Editing a nanobody against a Lactobacillus MerR family regulator

Target, a MerR family transcriptional regulator from Lactobacillus (possibly one domain of it): MPTKKLLSISEFAKIAQTTRRTLIFYDQKDIFKPAKIAKNGYRYYSYGQLYQIGFILGLRDLGLSVEEIKDYLSDDSSDALNKKLIP

Starting nanobody: EVQLVESGGGLVQPGGSLRLSCAASGRTDDSVILGWYRQAPGKGRELVAGIDWNGPYPGYADSVKGRFTISRDNAKNTLYLQMNSLRPEDTAVYYCAFIVFRFTEDGFTRYLYWGQGTLVTVSS

Computed backbone of the complex, before any changes:
């Protein structure tokens, strides 16, 4: 389907209930990247990214460090989870 | 809103096993299950095991790898923690945690829910 409107970093931060500073930091740490970086260097995000950022922010609220989250999200153990049947 | 009820805790000897349950009720379409945490006396709460419905899960704290297994029963909306080869240092109150996401007038809001906890004591 067609791409929906992209959000500026300020628009996305407001909707995700976080800050521009946090989003820039998460981009720099490779735990949450913008959907697009324009030629002028501005970051743009999509509505589809709200669940991912919400999940990350929730883990931070629970006390996980950025490095713990990075390891957690970069682990390719989804195959292991898919093999585990939940009755 | 979401309500979480943990059960299955108790007193067990070292080397024993317990299975913890976390039943979620009132769950919405947008909820995400995060996993199990524990808090030993005088210590902070630490992640033990995590699972989500589409991520690179499960993940385990190093101290429990190979001994604990997290799983989910979607039909019962219940999260489990199978704890094997228990050690005295596993003694703690165990909590499940659940994040619900909703669009509100303030945006895409996340709500964190904790259960009341279930005590696991591992003692000879």
């Amino acid at each position: 389907m067609p791409t929906k409107k992209l959000l500026s970093i300020s628009e996305f931060a407001k909707i995700a209930q976080t800050t521009r500073r946090t989003l820039i930091f998460y981009d720099q740490k490779d735990i949450f990247k913008p959907a697009k970086i324009a030629k002028n260097g501005y970051r743009y995000y999509s509505y589809g990214q709200l669940y991912q950022i919400g999940f990350i922010l929730g883990l931070r609220d629970l006390g996980l460090s950025v490095e713990e989250i990075k390891d957690y999200l970069s682990d390719d153990s989804s195959d292991a989870l898919n093999k585990k049947l939940i009755p | 809103e979401v309500q979480l009820v943990e059960s299955g805790g108790g007193l067990v000897q070292p080397g024993g096993s317990l299975r913890l349950s976390c039943a979620a009720s009132g769950r919405t379409d947008d909820s995400v299950i995060l996993g199990w945490y524990r808090q030993a006396p005088g210590k902070g709460r630490e992640l033990v095991a995590g699972i989500d419905w589409n991520g690179p899960y499960p993940g385990y704290a190093d101290s429990v790898k190979g001994r604990f297994t997290i799983s989910r029963d979607n039909a019962k909306n219940t999260l489990y923690l199978q704890m094997n080869s228990l050690r005295p240092e596993d003694t703690a109150v165990y909590y499940c945690a659940f994040i619900v996401f909703r669009f509100t007038e303030d945006g895409f809001t996340r709500y964190l829910y904790w259960g009341q906890g279930t005590l696991v004591t591992v003692s000879s």

The site was mostly helical. On the target, I15 and Q17 lay at one end, L50, Y51, G54, F55, L57 and G58 formed a largely nonpolar middle, and D61, L62, L64 and Y72 lay beyond. The starting binder covered much of this with CDR3, assisted by CDR2 and framework residues. Numbering runs sequentially along each chain and follows no antibody scheme. All structures and binding effects here are model predictions, not experimental findings.

Each candidate was made from the best design so far, the incumbent, and compared with it. Edits always name binder residues.

With P58L, the binder was predicted to bind equally well. Proline and leucine at this CDR2 position both only grazed target L81, so the larger side chain found little to cover, and binder D52 lost its packing on target F55. The starting design remained the incumbent.

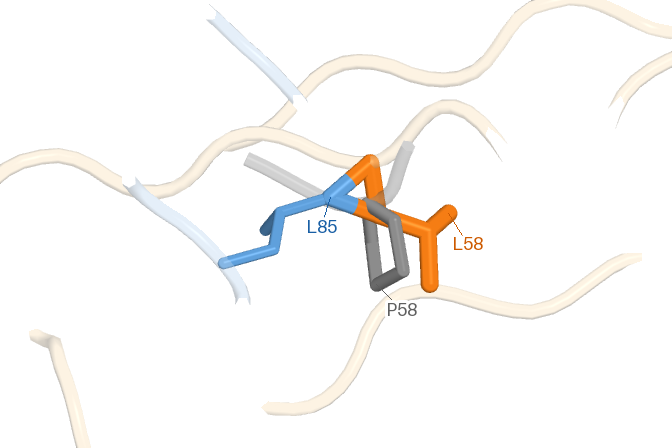
P58L near target L85, with the old binder laid onto the new pose; in close-ups the old side chain is gray, the new one orange and the target blue. Dashes in these pictures mark polar contacts in a single prediction; the text counts only contacts that most of the models share.

I51V+R110K undermined the predicted interaction, and no reliable pose emerged. I51 in CDR2 had scarcely reached target Y72, whereas R110 in CDR3 had lain on target L57 and formed a salt bridge with D61. Lysine keeps the charge but lacks arginine's flat, branched head, making it the likelier culprit, though the edits were not separated.

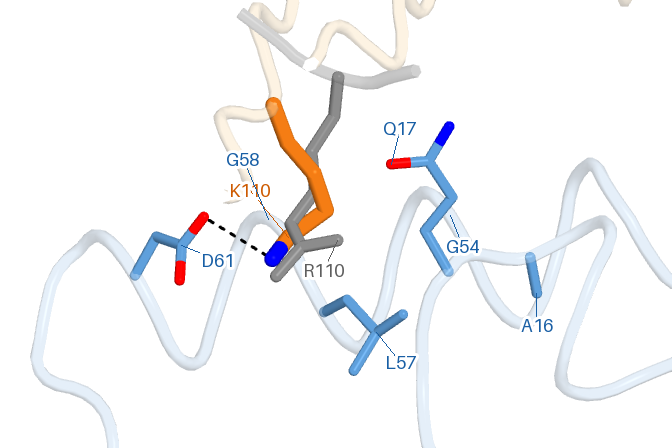
R110K with target L57, G58 and D61.

For the T109N variant, the modelled interface bound about the same. This CDR3 position gave up its hydrogen bond to target Q17, while the pose shifted and binder R110 settled against target D61. The bond seemed dispensable or compensated, and the edit was not kept.

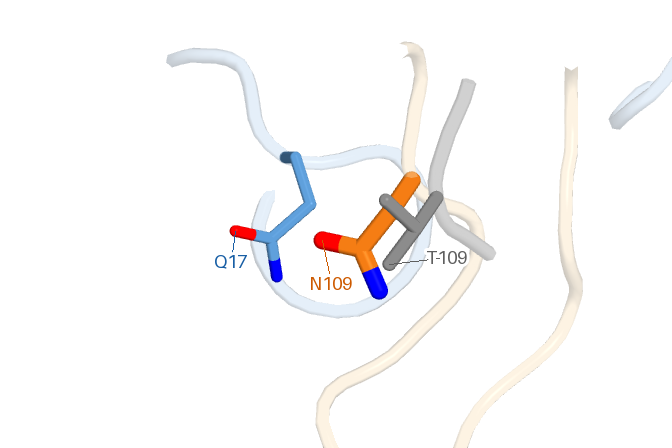
T109N beside target Q17.

L34N+F103H against the incumbent gave the predicted advantage to the incumbent. L34 in CDR1 had no consistent target contact, but F103 in CDR3 had rested on target L50. The variant could not be placed with confidence. Either edit could have been responsible: histidine is a more polar partner for leucine, and asparagine might have unsettled the binder itself.

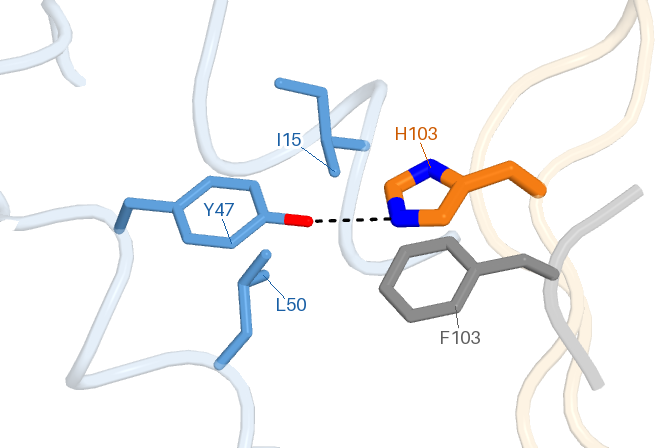
F103H among target I15, Y47 and L50.

In simulations, the F101Y variant was predicted to bind less favorably than the incumbent. F101 in CDR3 had packed against target Y51 and G54, and with tyrosine there was no dependable pose. A helical glycine lets a partner come very close, so the added hydroxyl probably found neither room nor a hydrogen-bond partner.

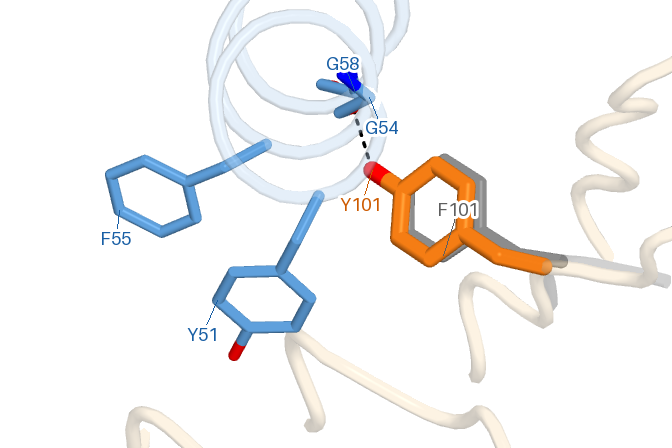
F101Y with target Y51, G54 and F55.

The P56K+G107L complex was predicted to bind more tightly and became the incumbent. Position 56 in CDR2 made no lasting contact before or after. In CDR3, G107 had only skimmed target I15 and Q17, whereas leucine packed on Q17. As the pose moved, binder F108 gained a backbone hydrogen bond to target Q17, and binder F103 exchanged target L50 for Y47; contacts with target L64 and F55 were also lost. The leucine's added surface was a plausible contributor, but neither edit was tested alone.

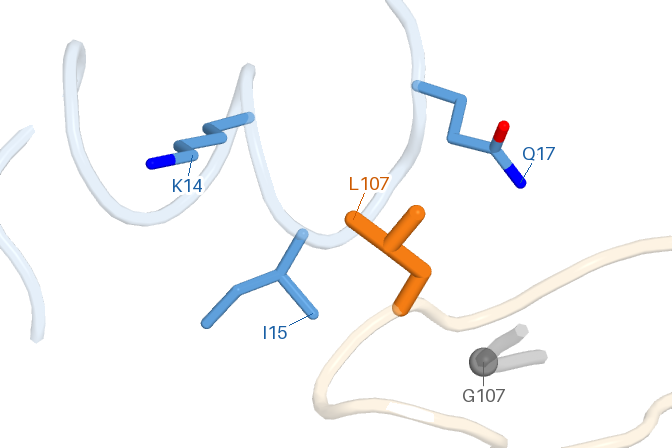
G107L beside target K14, I15 and Q17.

With R110W, the binder was expected to bind far worse. Arginine had offered its aliphatic stem to target L57 and its charge to D61, and tryptophan left no convincing pose. This single edit suggested that hydrophobic bulk could not replace that combination.

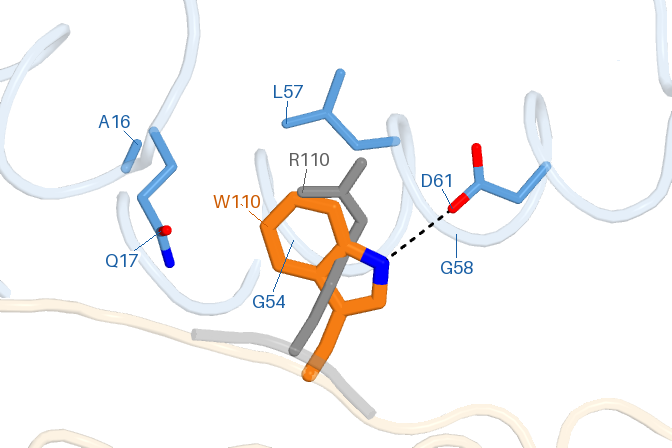
R110W with target L57, G58 and D61.

G59N weakened the computed interaction. Asparagine in CDR2 packed on target Y72, which glycine had merely brushed, but the pose shifted and binder F108 lost its backbone hydrogen bond to target Q17. The new contact apparently did not repay the rearrangement, or the loss of glycine's backbone freedom.

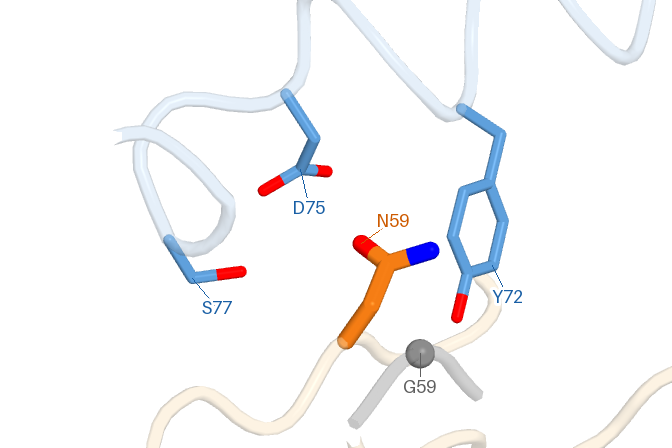
G59N near target Y72, D75 and S77.

For the W53S+Y57P+P58L variant, predicted binding was essentially unchanged, so the incumbent stayed. In CDR2, W53 had covered target Y51, Q52 and F55; serine instead hydrogen-bonded to target K83. Position 57 stayed out of contact, and L58 only grazed target Y72. In the shifted pose, binder N54 bonded to target D79 and binder F101 reached target F55, but binder D52 came near the like charge of D79 and the backbone bond to target Q17 went. Gains and losses seemed to cancel.

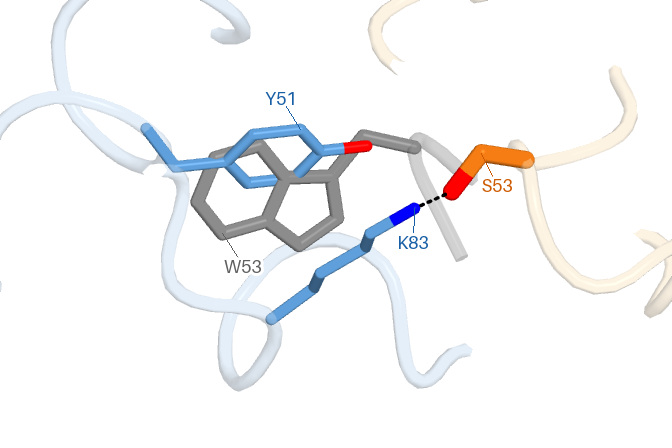
W53S with target Y51 and K83, the old binder laid onto the new pose.

V32I+I99L+T109R against the incumbent gave the predicted advantage to the variant, which was carried forward. Position 32 in CDR1 stayed on target F55, now with an extra carbon. In CDR3, leucine at 99 packed on target G58, where isoleucine had hardly touched, perhaps because leucine branches farther from the backbone. R109 gave up the hydrogen bond to target Q17, and the shifted pose also cost binder F108 its bond there, while binder L107 reached target K14. Closer nonpolar packing may have outweighed those losses, though no single edit could be credited.

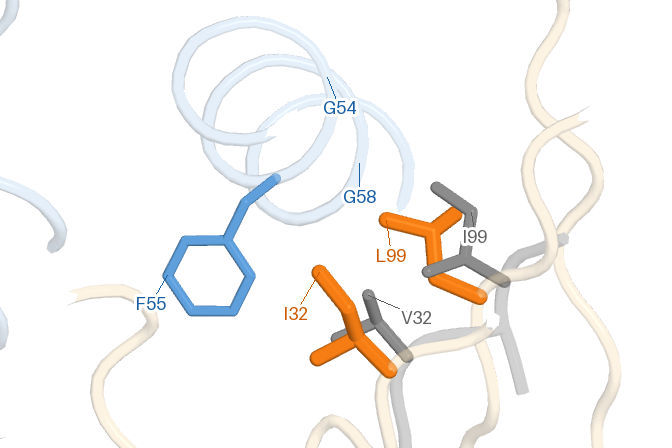
I99L and V32I against target G54, F55 and G58.

In simulations, L34P+L112A was computed to bind about as favorably as the incumbent and was not retained. L34 had by now been packing on target F55 and L62, and proline touched neither; alanine at 112 in CDR3 largely let go of target L62. CDR1 appeared to compensate as the pose moved, with S31 replacing D30 in a hydrogen bond to target Y51 and I33 replacing I32 on target F55.

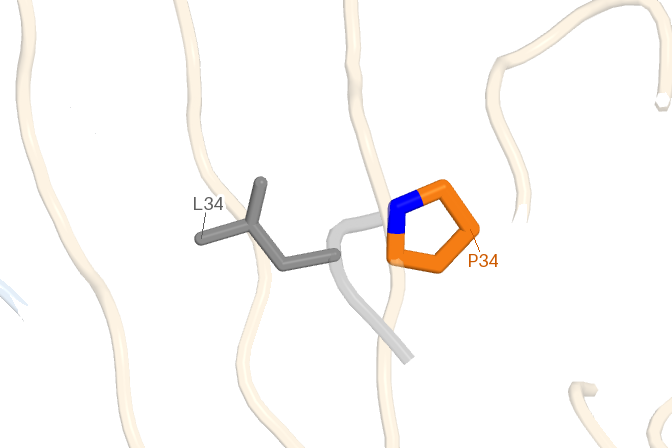
L34P, with the old binder laid onto the new pose and no target residue close enough to draw.

The G50I+D52M+P58V complex was predicted to bind less tightly. Within CDR2, I50 newly reached target L64, M52 packed on target F55 and S77 where aspartate had only skimmed Y72, and position 58 stayed clear. The pose shifted, bringing binder I33 onto target F55 and L59 and giving framework Y37 a hydrogen bond to the target L62 backbone. Binder D30, L34 and F103 lost their holds on target Y51, F55 and I15, respectively. This mixed exchange did not clearly explain the decline.

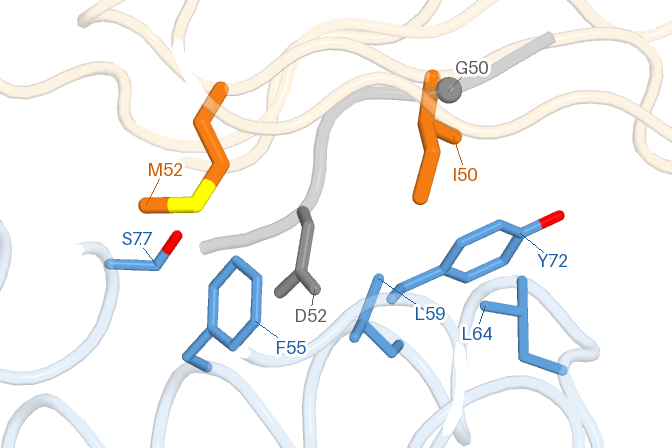
D52M and G50I near target F55, L64 and S77, the old binder laid onto the new pose.

With D52E+F101L+F108L, the binder was predicted to bind better, and this became the incumbent. Glutamate, one carbon longer than aspartate, packed on target F55 and Y72 and hydrogen-bonded to Y72 and S78. L101 retained target Y51 and G54. L108 lost side-chain packing on target I15 and Y51 but kept L50 and the backbone-to-backbone hydrogen bond with I15. In the new pose, binder I33 spread over target F55, L59 and L62, while binder D30, L34 and F103 each lost a contact. Neither aromatic ring was essential, and glutamate's reach may have helped, but the gain belonged to the set.

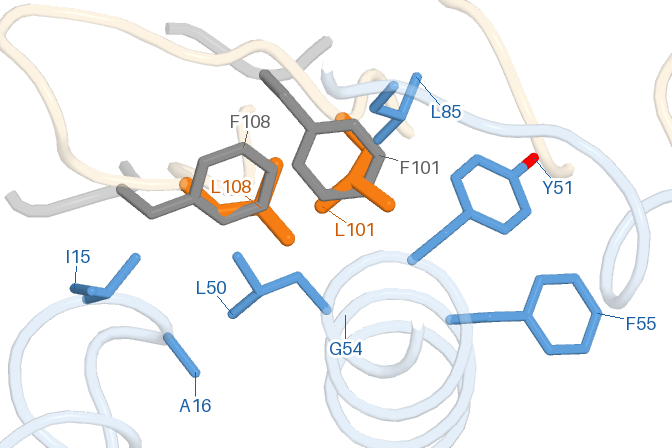
F108L and F101L with target I15, L50, Y51 and G54.

Y57H+R110G severely undermined the modelled interaction, leaving no trustworthy pose. Y57 in CDR2 had come to lie on target Y72, S77 and S78, hydrogen-bonding to the S77 backbone, which the shorter histidine might not reach. Glycine at 110 removed the side chain that had engaged target L57 and D61. Either loss could have mattered.

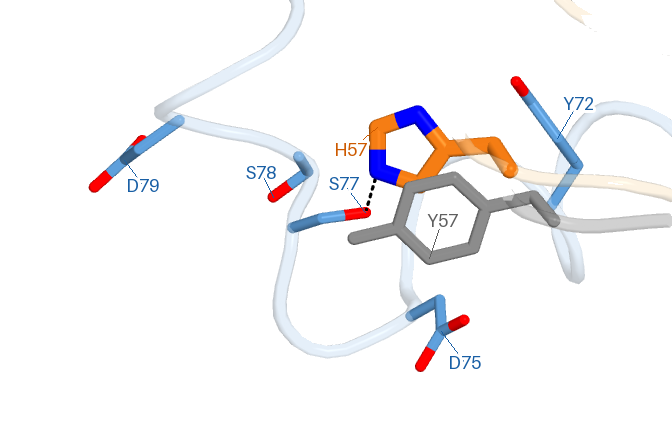
Y57H near target Y72, S77 and S78.

For the I33M variant, the interface was computed to bind worse. Isoleucine in CDR1 had sat against target F55, L59 and L62. Methionine kept F55 but traded the leucines for Y72, and a new contact between binder W53 and target K84 did not compensate. The compact, branched side chain probably fitted this patch better than a long, flexible one.

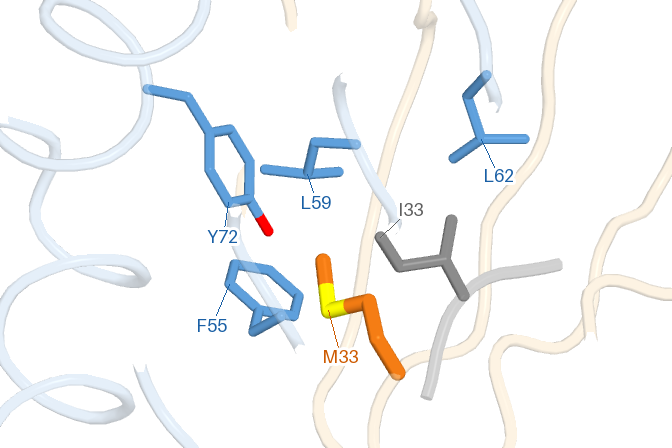
I33M among target F55, L59, L62 and Y72.

E52N+N54D+L101Q against the incumbent gave a large predicted advantage to the incumbent. N52 lost glutamate's packing and its hydrogen bonds to target Y72 and S78. Binder N54 had bonded to target D79, whereas aspartate, carrying the same charge as D79, made no stable contact. Q101 kept target G54 but lost Y51, placing an amide on a nonpolar surface. The pose also shifted, loosening binder R110 on target D61. All three edits plausibly contributed.

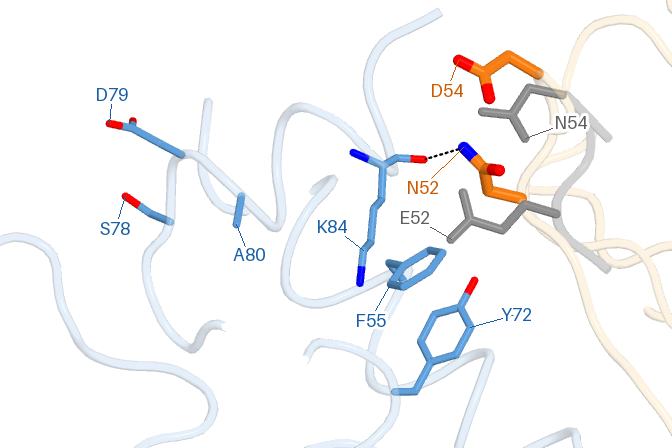
E52N and N54D near target F55, Y72, S78 and D79.

In simulations, P58L on this background was predicted to bind more favorably and became the incumbent. Proline had made no sustained contact, but leucine packed on target L59, L64 and Y72, and binder K56 also reached Y72. The same edit had been neutral in the starting design. The intervening pose changes had presumably brought position 58 within reach of this hydrophobic patch.

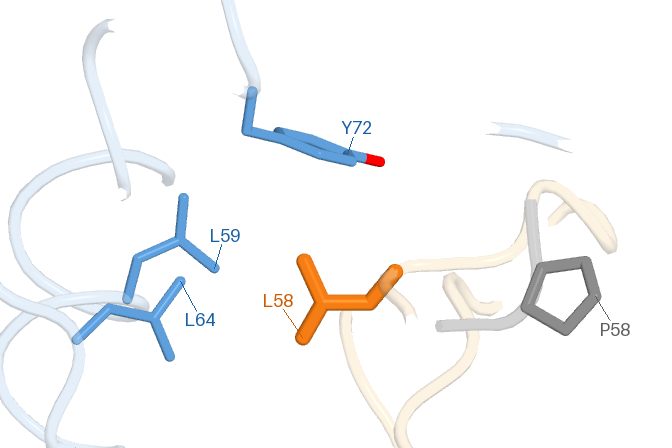
P58L with target L59, L64 and Y72, the old binder laid onto the new pose.

The L108D+R110Q complex was predicted to bind far less tightly, with no credible pose. Aspartate put a charge where leucine had rested on target L50, and glutamine could not reproduce arginine's salt bridge to target D61. Both were chemically poor matches, and their effects could not be separated.

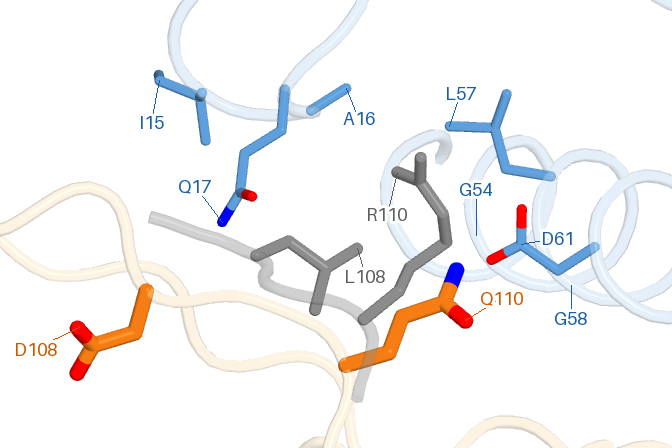
R110Q and L108D with target I15, L57 and D61.

With G59V+L99Y+R110Y, the binder was expected to bind much worse. V59 gained target Y72. Y99 stayed on target G58 and hydrogen-bonded to its backbone but lost L62. Y110 packed on target A16, G54 and L57 and bonded to the A16 backbone, abandoning D61. The pose shifted, pulling binder L58 off target L59 and Y72, and binder K56 off Y72. The new contacts apparently could not replace the salt bridge and that packing.

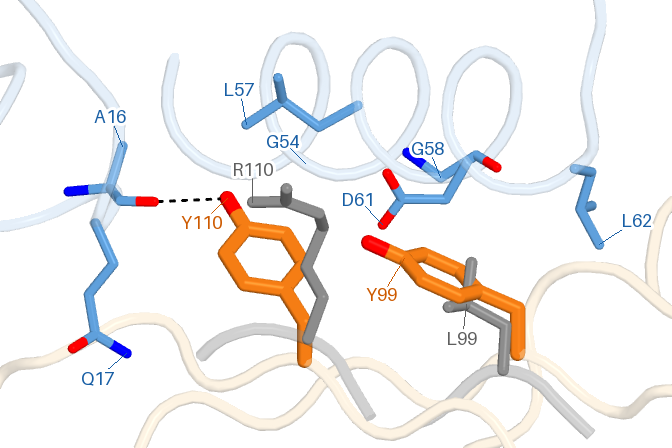
R110Y and L99Y with target A16, L57, G58, D61 and L62.

The best design overall carried V32I+D52E+P56K+P58L+I99L+F101L+G107L+F108L+T109R. It was predicted to bind far better than the start, with a confidently modelled interface.

Final sequence: EVQLVESGGGLVQPGGSLRLSCAASGRTDDSIILGWYRQAPGKGRELVAGIEWNGKYLGYADSVKGRFTISRDNAKNTLYLQMNSLRPEDTAVYYCAFLVLRFTEDLLRRYLYWGQGTLVTVSS

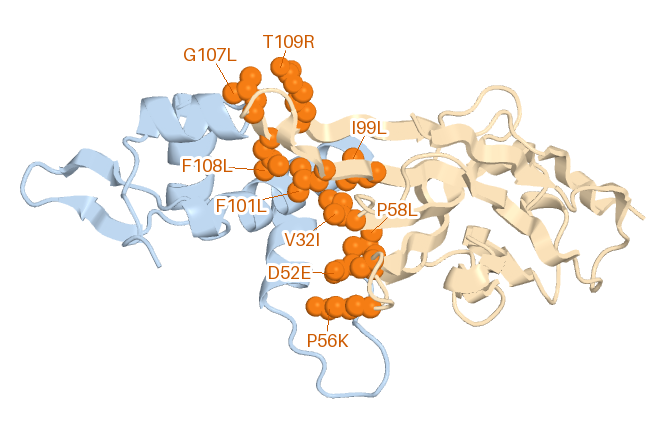
The final complex, with the target pale blue, the binder pale orange and side chains that differ from the start as orange spheres.

Against this target, the predictions favored a broad nonpolar surface held by a few polar contacts. Arginine at binder 110, lying on target L57 and paired with D61, was the most consistent requirement: every candidate replacing it fared worse, although only tryptophan was tested alone. The other polar anchors were binder E52 to target Y72, the binder 108 backbone to that of target I15, and framework Y37 to the target L62 backbone. The hydrogen bond from binder 109 to target Q17 appeared expendable.

Elsewhere the models favored medium-sized, branched hydrophobic side chains. Binder I32 and I33 shared target F55, with I33 extending to L59 and L62; binder L99 and L101 lay over target G58 and G54; and binder L107 and L108, together with the aromatic F103, covered the region around target I15 and L50. Leucine at binder 58 helped once the pose let it reach target L59, L64 and Y72. The predictions argued against polar groups at binder 101, methionine at 33 and replacing glycine at 59, and, less directly, against polar side chains at 103 or 108 and an acid facing target D79.